Client: The binder covers a patch of loops and helices on a DUF488 domain-containing protein from Microbacteriaceae. What does that surface offer?

Target: MNLRIKRVYDDAAVDDGCRILVDRLWPRGVTKERAQLDAWLKEIAPSPDLRTWWNHDPERQDEFAIRYRAELDGNPATMQAVIELREFAAQGGTSTLLYGAKDPEVNHAQILADYLGASTHIGDSVADLRSTRMPDGPLPSVHGS

Starting binder: MRFTVYSWLYVNDDEKAVPGAYSGEYFDVSEFEEDILEAVRELASEAGYEIESMEAEIFDDDSDEWYQAQVDVKLKGSDEDLYFEFELRALQ

Predicted complex (target, then binder):
């Protein structure tokens, strides 16, 4: 499974692959034409009760992650959305999880990507520290992944 | 049908904490929209703002059990950007 996260407001790119919106609410000021989504999985996002409690408070980030993982594991609609996301990702190639939040380090999309095992198992935290590797090869100029 | 209504306020694209879960009963989207616009007028008035215009957009997922509203507010005499976001979820 090759997962990335990206703000929904950033331009769509061919190498995004399958583009999946993982916010519960449609993002402000974004048209369907601009978003170029392959899927919108509203139920995979944190519940509105959890979002309201969290209020993007950095001091609550660790507990938010615990509670959000509990929803991913135990809320039936959320569990079904996880199954659907894994089916999209199983098609091969890249899947990009789109989110609206401004802070790339404090958002549910990163927690979701980690939950799904987006990083390869080897060097989980060490690989993050060594993320100096350059992408290989030129990007394809035509769609095909 | 009875809904839990959640709301969030943004001022200059910065989310403010607004405790906002309550129950409402709506038979169609026009009743929901009217209630939402009245709530926005009340909140703006309490904060001392005068509204020049509002634009609401309603979203659904064809289930009749979920709706979203986005409300953009233009103020008289202020450059502040007010934006209200609502989610309705059917009870049960």
């Amino acid at each position: 499974m090759n997962l990335r996260i990206k703000r929904v407001y950033d331009d769509a790119a061919v190498d995004d692959g399958c583009r999946i919106l993982v916010d519960r609410l449609w993002p402000r000021g974004v048209t369907k034409e601009r978003a170029q989504l392959d899927a919108w999985l509203k139920e995979i996002a944190p519940s509105p009760d959890l979002r309201t409690w969290w209020n993007h408070d950095p001091e609550r980030q660790d507990e938010f992650a615990i509670r959000y993982r509990a929803e991913l594991d135990g809320n039936p609609a959320t569990m079904q959305a996880v199954i659907e996301l894994r089916e999209f990702a199983a098609q091969g190639g890249t899947s990009t999880l789109l989110y609206g939040a401004k802070d790339p380090e404090v958002n549910h999309a990163q927690i979701l990507a980690d939950y799904l095992g987006a990083s390869t198992h080897i060097g989980d935290s060490v690989a993050d520290l060594r993320s100096t590797r350059m992408p290989d090869g030129p990007l394809p100029s035509v769609h095909g992944s | 049908m009875r809904f839990t209504v959640y709301s969030w306020l943004y001022v200059n694209d910065d989310e403010k904490a607004v405790p906002g879960a309550y129950s409402g009963e709506y038979f169609d989207v026009s009743e929901f929209e009217e209630d939402i616009l009245e709530a926005v007028r009340e909140l703006a008035s309490e904060a001392g703002y005068e509204i020049e215009s509002m634009e609401a957009e309603i979203f659904d997922d064809d289930s009749d059990e979920w709706y979203q509203a986005q409300v953009d507010v233009k103020l008289k005499g202020s450059d502040e950007d007010l934006y209200f976001e609502f989610e309705l979820r059917a009870l049960q």

Consultant: The target presents nonpolar Leu25, Trp26, Trp40 and Pro48 among positively charged Arg24, Arg28, Lys42, Arg51 and Lys102. The binder meets them with strands and loops rich in aromatic and acidic side chains. All structures and binding changes here are computed predictions, with no laboratory measurement.

Client: On the binder, what about valine in place of Tyr6, serine in place of Glu15 and glutamine in place of Trp66?

Consultant: Tyr6 meets the target's Pro48 and Asp49, Glu15 its Arg51 and His56, and Trp66 its Trp40 and Lys42. The design ranks far lower than the start, which remains the incumbent, the best so far. The smaller replacements hardly reach the target, so any of them could be responsible.

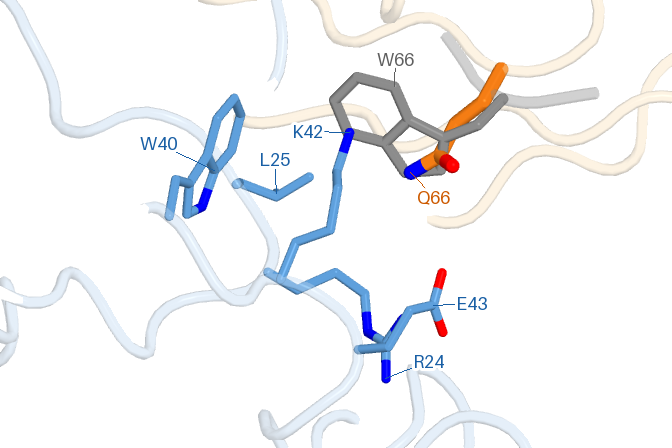
Glutamine in place of Trp66 near target Trp40 and Lys42, with the old side chain gray, the new orange and the target's residues blue. Throughout, dashed lines are the polar contacts of just the one model drawn; the text follows the consensus of the predictions, so the two can differ.

Client: And phenylalanine in place of Gln70?

Consultant: Gln70 hydrogen-bonds to the backbone of target Trp26. The mutation is predicted to impair binding. The ring rests against target Arg28, which apparently cannot compensate for the lost bond.

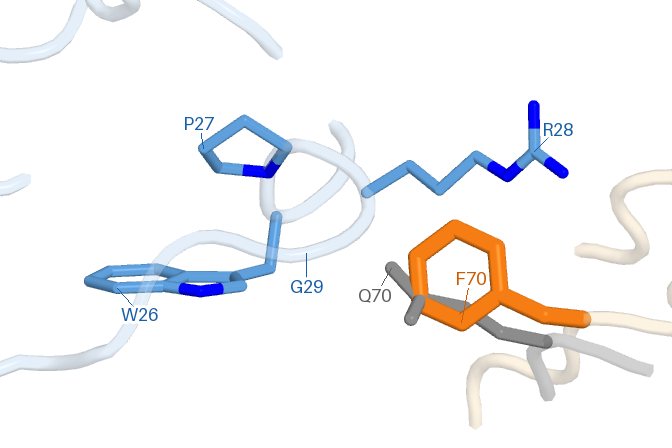
Phenylalanine in place of Gln70 beside target Trp26 and Arg28.

Client: What about aspartate in place of Glu15, tyrosine in place of Phe59 and phenylalanine in place of Gln68?

Consultant: Glu15 pairs with target Arg51, while Phe59 and Gln68 lie against target Trp26, the glutamine also bonding to its backbone. This design ranks far lower. Its placement on the target is too uncertain for contacts to explain why.

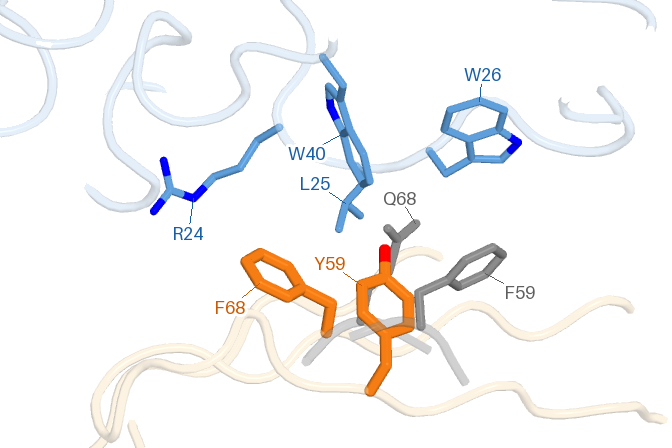
Phenylalanine in place of Gln68 and tyrosine in place of Phe59 near target Leu25 and Trp26.

Client: Methionine in place of Trp8, tryptophan in place of Tyr10 and tyrosine in place of Asp13?

Consultant: Trp8 covers the target's Leu25, Pro48 and Arg51, Tyr10 hydrogen-bonds to that arginine, and Asp13's backbone bonds to target Lys102. Together the mutations are predicted to impair binding greatly. The new residues at most graze the target, and binder Glu15 loses its polar contacts, suggesting that the disruption spreads.

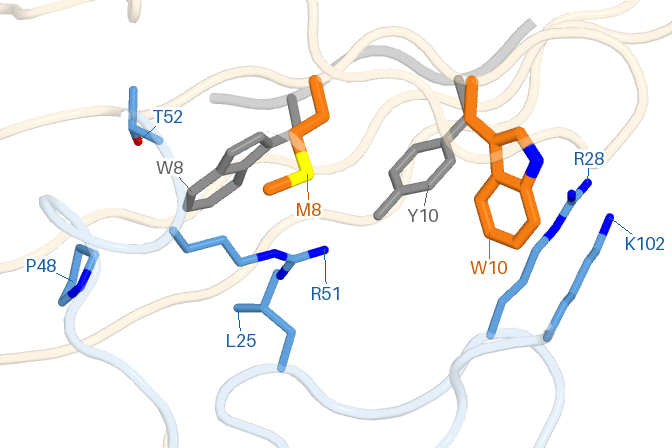
Methionine in place of Trp8 and tryptophan in place of Tyr10 around target Arg51.

Client: How does glycine in place of Arg89 fare?

Consultant: Arg89 touches target Pro48 but sits near the like charge of target Arg24. The ranking is essentially unchanged, and the start stays. Glycine makes no lasting contact, so lost packing may offset relief from repulsion.

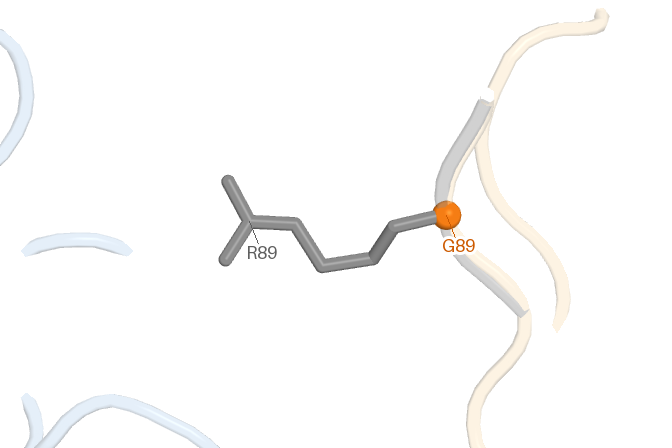
Glycine in place of Arg89, with the old binder overlaid on the new pose.

Client: And aspartate in place of Ser63, phenylalanine in place of Trp66 and threonine in place of Asp81?

Consultant: Ser63 has no regular partner, Trp66 spans target Trp40 and Lys42, and Asp81 pairs with target Arg28. The design ranks lower. Phenylalanine keeps only the lysine contact, and binder positions 81 and 15 lose their salt bridges. Reduced packing and charge pairing may both contribute.

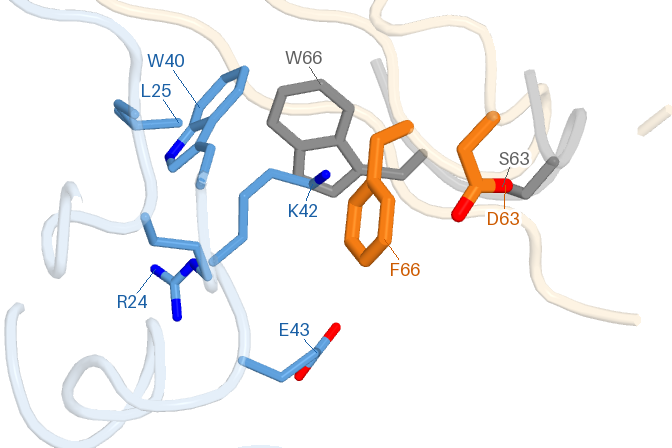
Phenylalanine in place of Trp66 and aspartate in place of Ser63, with target Trp40 and Lys42.

Client: What about aspartate in place of Glu15 alone?

Consultant: Glu15 forms a salt bridge with target Arg51 and a hydrogen bond with target His56. The mutation is predicted to improve binding, and this design becomes the incumbent. Asp15 bonds to Arg51 through its own backbone, nestles against target His56, Ala101 and Lys102, and hydrogen-bonds to the target backbone at Lys102 and Asp103. Binder Ala17 and Pro19 also gain contacts, so the shorter acid probably seats the loop better.

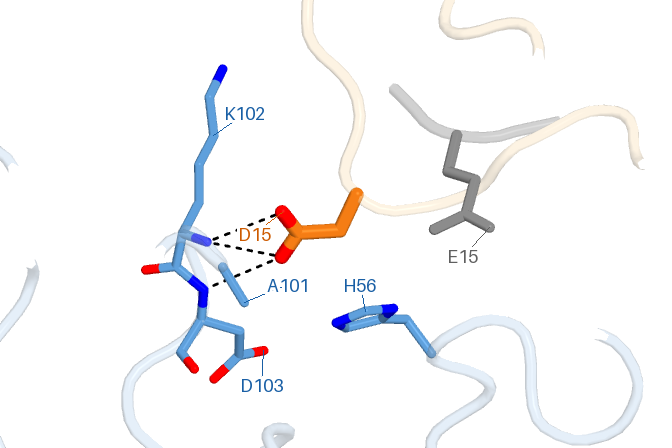
Aspartate in place of Glu15 among target His56, Ala101, Lys102 and Asp103, with the old binder overlaid.

Client: From there, isoleucine in place of Gln70, phenylalanine in place of Leu82 and glutamine in place of Tyr83?

Consultant: Gln70 bonds to target Trp26's backbone, Leu82 skims target Arg28, and Tyr83 lies against that arginine. The design ranks lower than the incumbent. Ile70 and Gln83 touch Arg28, while Phe82 finds no partner. Losing the backbone bond may matter again, though binder Asp81's salt bridge also disappears.

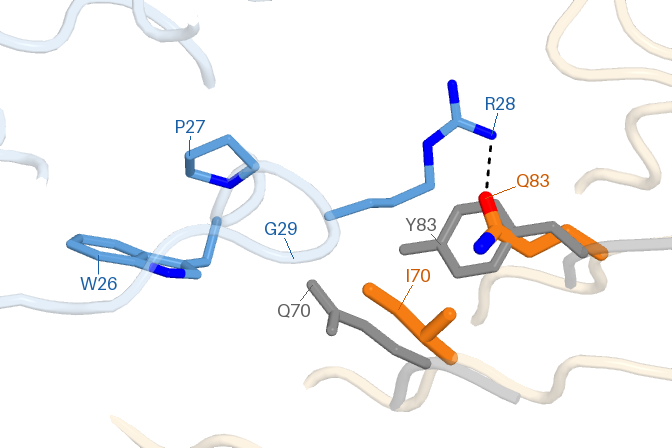
Isoleucine in place of Gln70 and glutamine in place of Tyr83 near target Trp26 and Arg28.

Client: Glutamine in place of Trp8, glutamine in place of Tyr83 and leucine in place of Arg89?

Consultant: Trp8 contacts the target's Leu25, Pro48 and Thr52, Tyr83 its Arg28, and Arg89 its Pro48. These mutations are predicted to impair binding severely. The binder shifts, with the glutamines against target Arg51 and Arg28 and the leucine against Pro48. Removing both aromatic rings plausibly unsettles the fit.

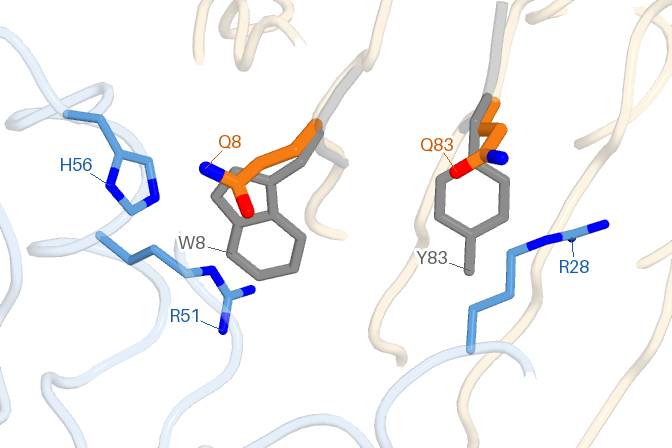
Glutamine in place of both Trp8 and Tyr83 near target Arg28 and Arg51, with the old binder overlaid.

Client: How about tryptophan in place of Phe59, glutamate in place of Trp66 and threonine in place of Glu87?

Consultant: Phe59 touches the target's Trp26, Trp66 its Lys42, and Glu87 its Arg24 and Leu25. The design ranks much lower. No reliable arrangement emerges, leaving the cause unresolved.

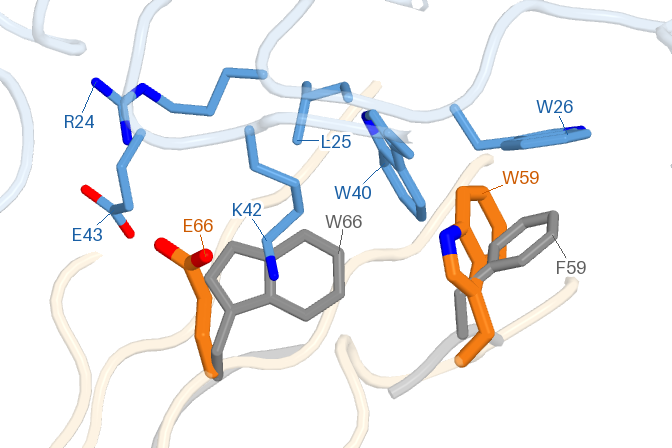
Tryptophan in place of Phe59 and glutamate in place of Trp66, laid onto the earlier pose near target Trp26 and Lys42.

Client: And leucine in place of Phe59?

Consultant: Phe59 leans on target Trp26. Predicted binding holds level, so the incumbent stays. Leucine touches the same tryptophan, suggesting that this contact needs no aromatic ring from the binder.

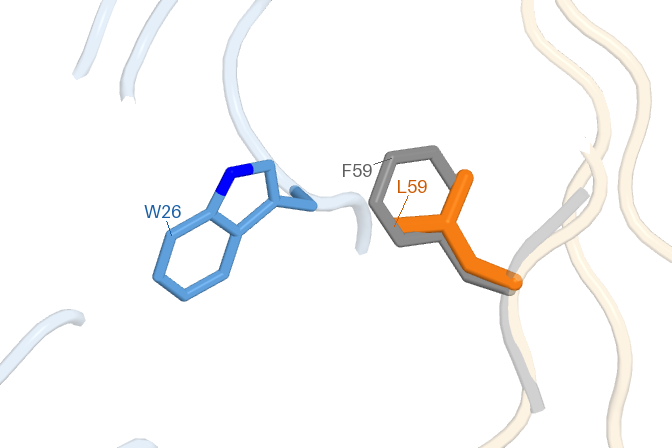
Leucine in place of Phe59 beside target Trp26.

Client: What about histidine in place of Tyr10, arginine in place of Lys16 and isoleucine in place of Arg89?

Consultant: Tyr10 bonds to target Arg51, Lys16 brushes target Asn55 through Pro58, and Arg89 touches target Pro48 near Arg24. The design ranks higher, and all three mutations carry forward. His10 keeps the hydrogen bond, Arg16 settles against the target loop and pairs with its Asp57, and Ile89 keeps the proline contact without the charge. Binder Glu87 also pairs with target Arg24. Better charge matching may explain the gain, but no mutation is isolated.

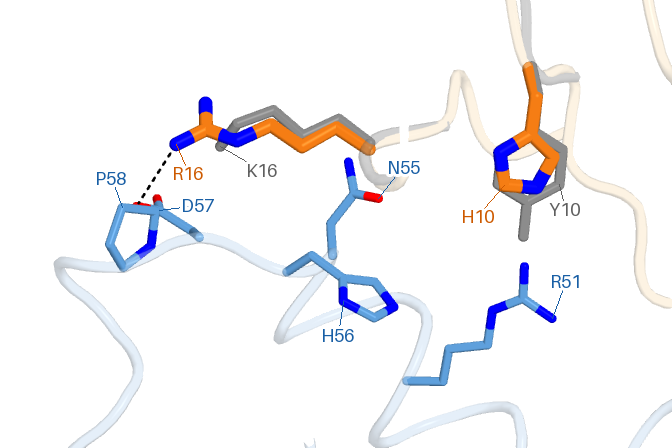
Arginine in place of Lys16 and histidine in place of Tyr10 near target Arg51, His56 and Asp57.

Client: Lysine in place of Glu33, aspartate in place of Glu50 and leucine in place of Phe59?

Consultant: Glu33 grazes target His143, Glu50 has no stable contact, and Phe59 now touches target Trp26 and Pro140. The ranking is about the same, and the incumbent remains. Only leucine meets the target, at Trp26, which seems sufficient.

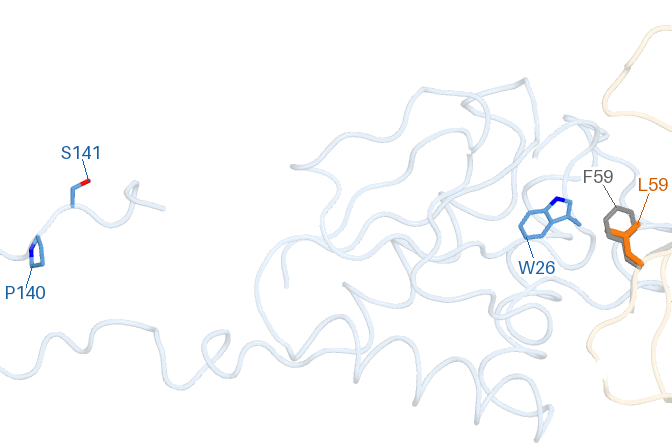
Leucine in place of Phe59, with target Trp26 and Pro140.

Client: And leucine in place of Met54, lysine in place of Glu57 and glutamate in place of Asp81?

Consultant: Met54 lacks a target partner, Glu57 skims target His143, and Asp81 pairs with target Arg28. Predicted binding is similar, and nothing carries forward. Leu54 and Lys57 make no lasting contact, while Glu81 preserves the salt bridge, so either acid appears to serve.

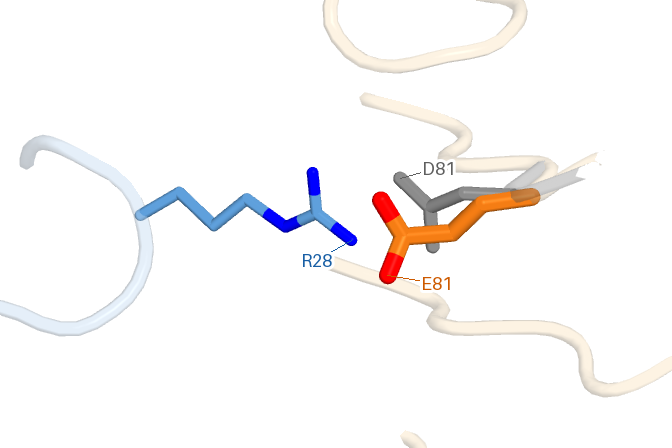
Glutamate in place of Asp81 beside target Arg28.

Client: How does methionine in place of Tyr6 do?

Consultant: Tyr6 lies against target Pro48 and Asp49, hydrogen-bonding to the latter. The design roughly ties with the incumbent, which stays. Methionine keeps only the proline contact. The bond may be dispensable, or offset by a new one from binder Gln70 to target Pro27's backbone.

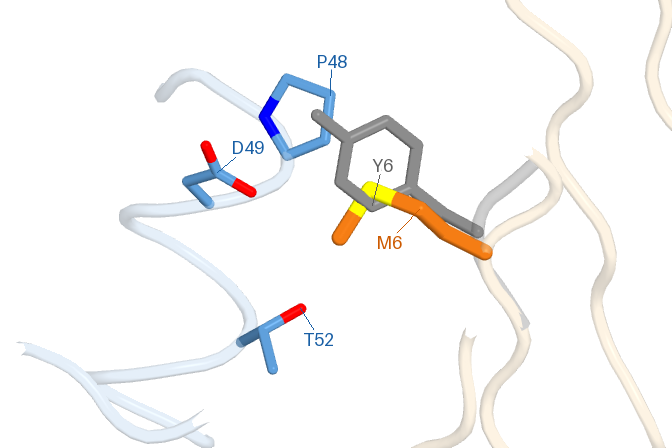
Methionine in place of Tyr6 near target Pro48 and Asp49.

Client: Methionine in place of Glu33, arginine in place of Glu57 and isoleucine in place of Asp72?

Consultant: Both glutamates brush target His143, and Asp72 pairs with target Arg28. The ranking holds steady, and the mutations are not kept. Of the three, only Ile72 meets the target, against Arg28. Binder Asp13 and Arg16 also lose salt bridges, so some charge pairs appear expendable.

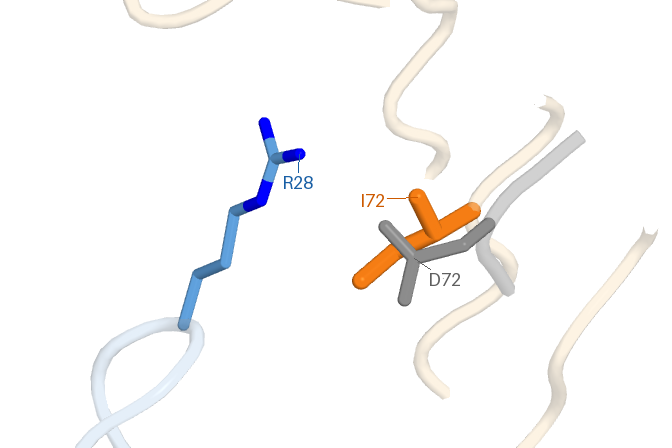
Isoleucine in place of Asp72 beside target Arg28.

Client: What about methionine in place of Phe32, serine in place of Glu38 and leucine in place of Phe59?

Consultant: Phe32 and Glu38 sit in the binder's helix without stable target contacts, while Phe59 touches target Trp26 and Pro140. The combination is predicted to improve binding and becomes the incumbent. Leu59 retains the Trp26 contact, and the helix mutations add none. Leucine alone is neutral in an earlier design, and the contacts do not explain this gain.

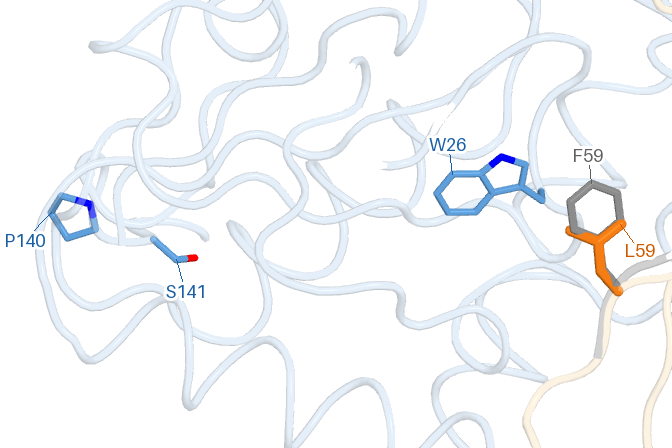
Leucine in place of Phe59, with target Trp26, Pro140 and Ser141.

Client: Which design is best overall?

Consultant: That last one, which ranks far higher than the start and has a confidently predicted interface. It carries His10, Asp15, Arg16, Met32, Ser38, Leu59 and Ile89.

Final binder: MRFTVYSWLHVNDDDRAVPGAYSGEYFDVSEMEEDILSAVRELASEAGYEIESMEAEILDDDSDEWYQAQVDVKLKGSDEDLYFEFELIALQ

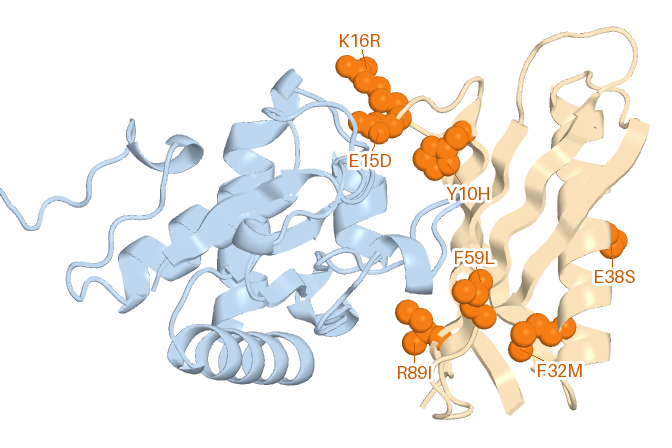
The whole final complex, with the target pale blue, the binder pale orange and the side chains that differ from the start as orange spheres.

Client: What does this target want from a binder?

Consultant: The predictions favor a short acid at binder position 15, reaching the target backbone around Lys102. They favor keeping Gln70, and less certainly Gln68, bonded to target Trp26's backbone. Large aromatics at binder positions 8, 66 and 83 appear to carry the packing, although they change only alongside other mutations. Position 59 accepts leucine or phenylalanine, and position 6 methionine or tyrosine.

Binder acids at 13, 61, 72, 81, 85 and 87 complement the target's arginines and lysines, though not every pair seems necessary. Histidine at 10, arginine at 16 and nonpolar isoleucine at 89 are favored as a set. The predictions argue against trading backbone hydrogen bonds for nonpolar bulk, and against shrinking the binder's interface tryptophans.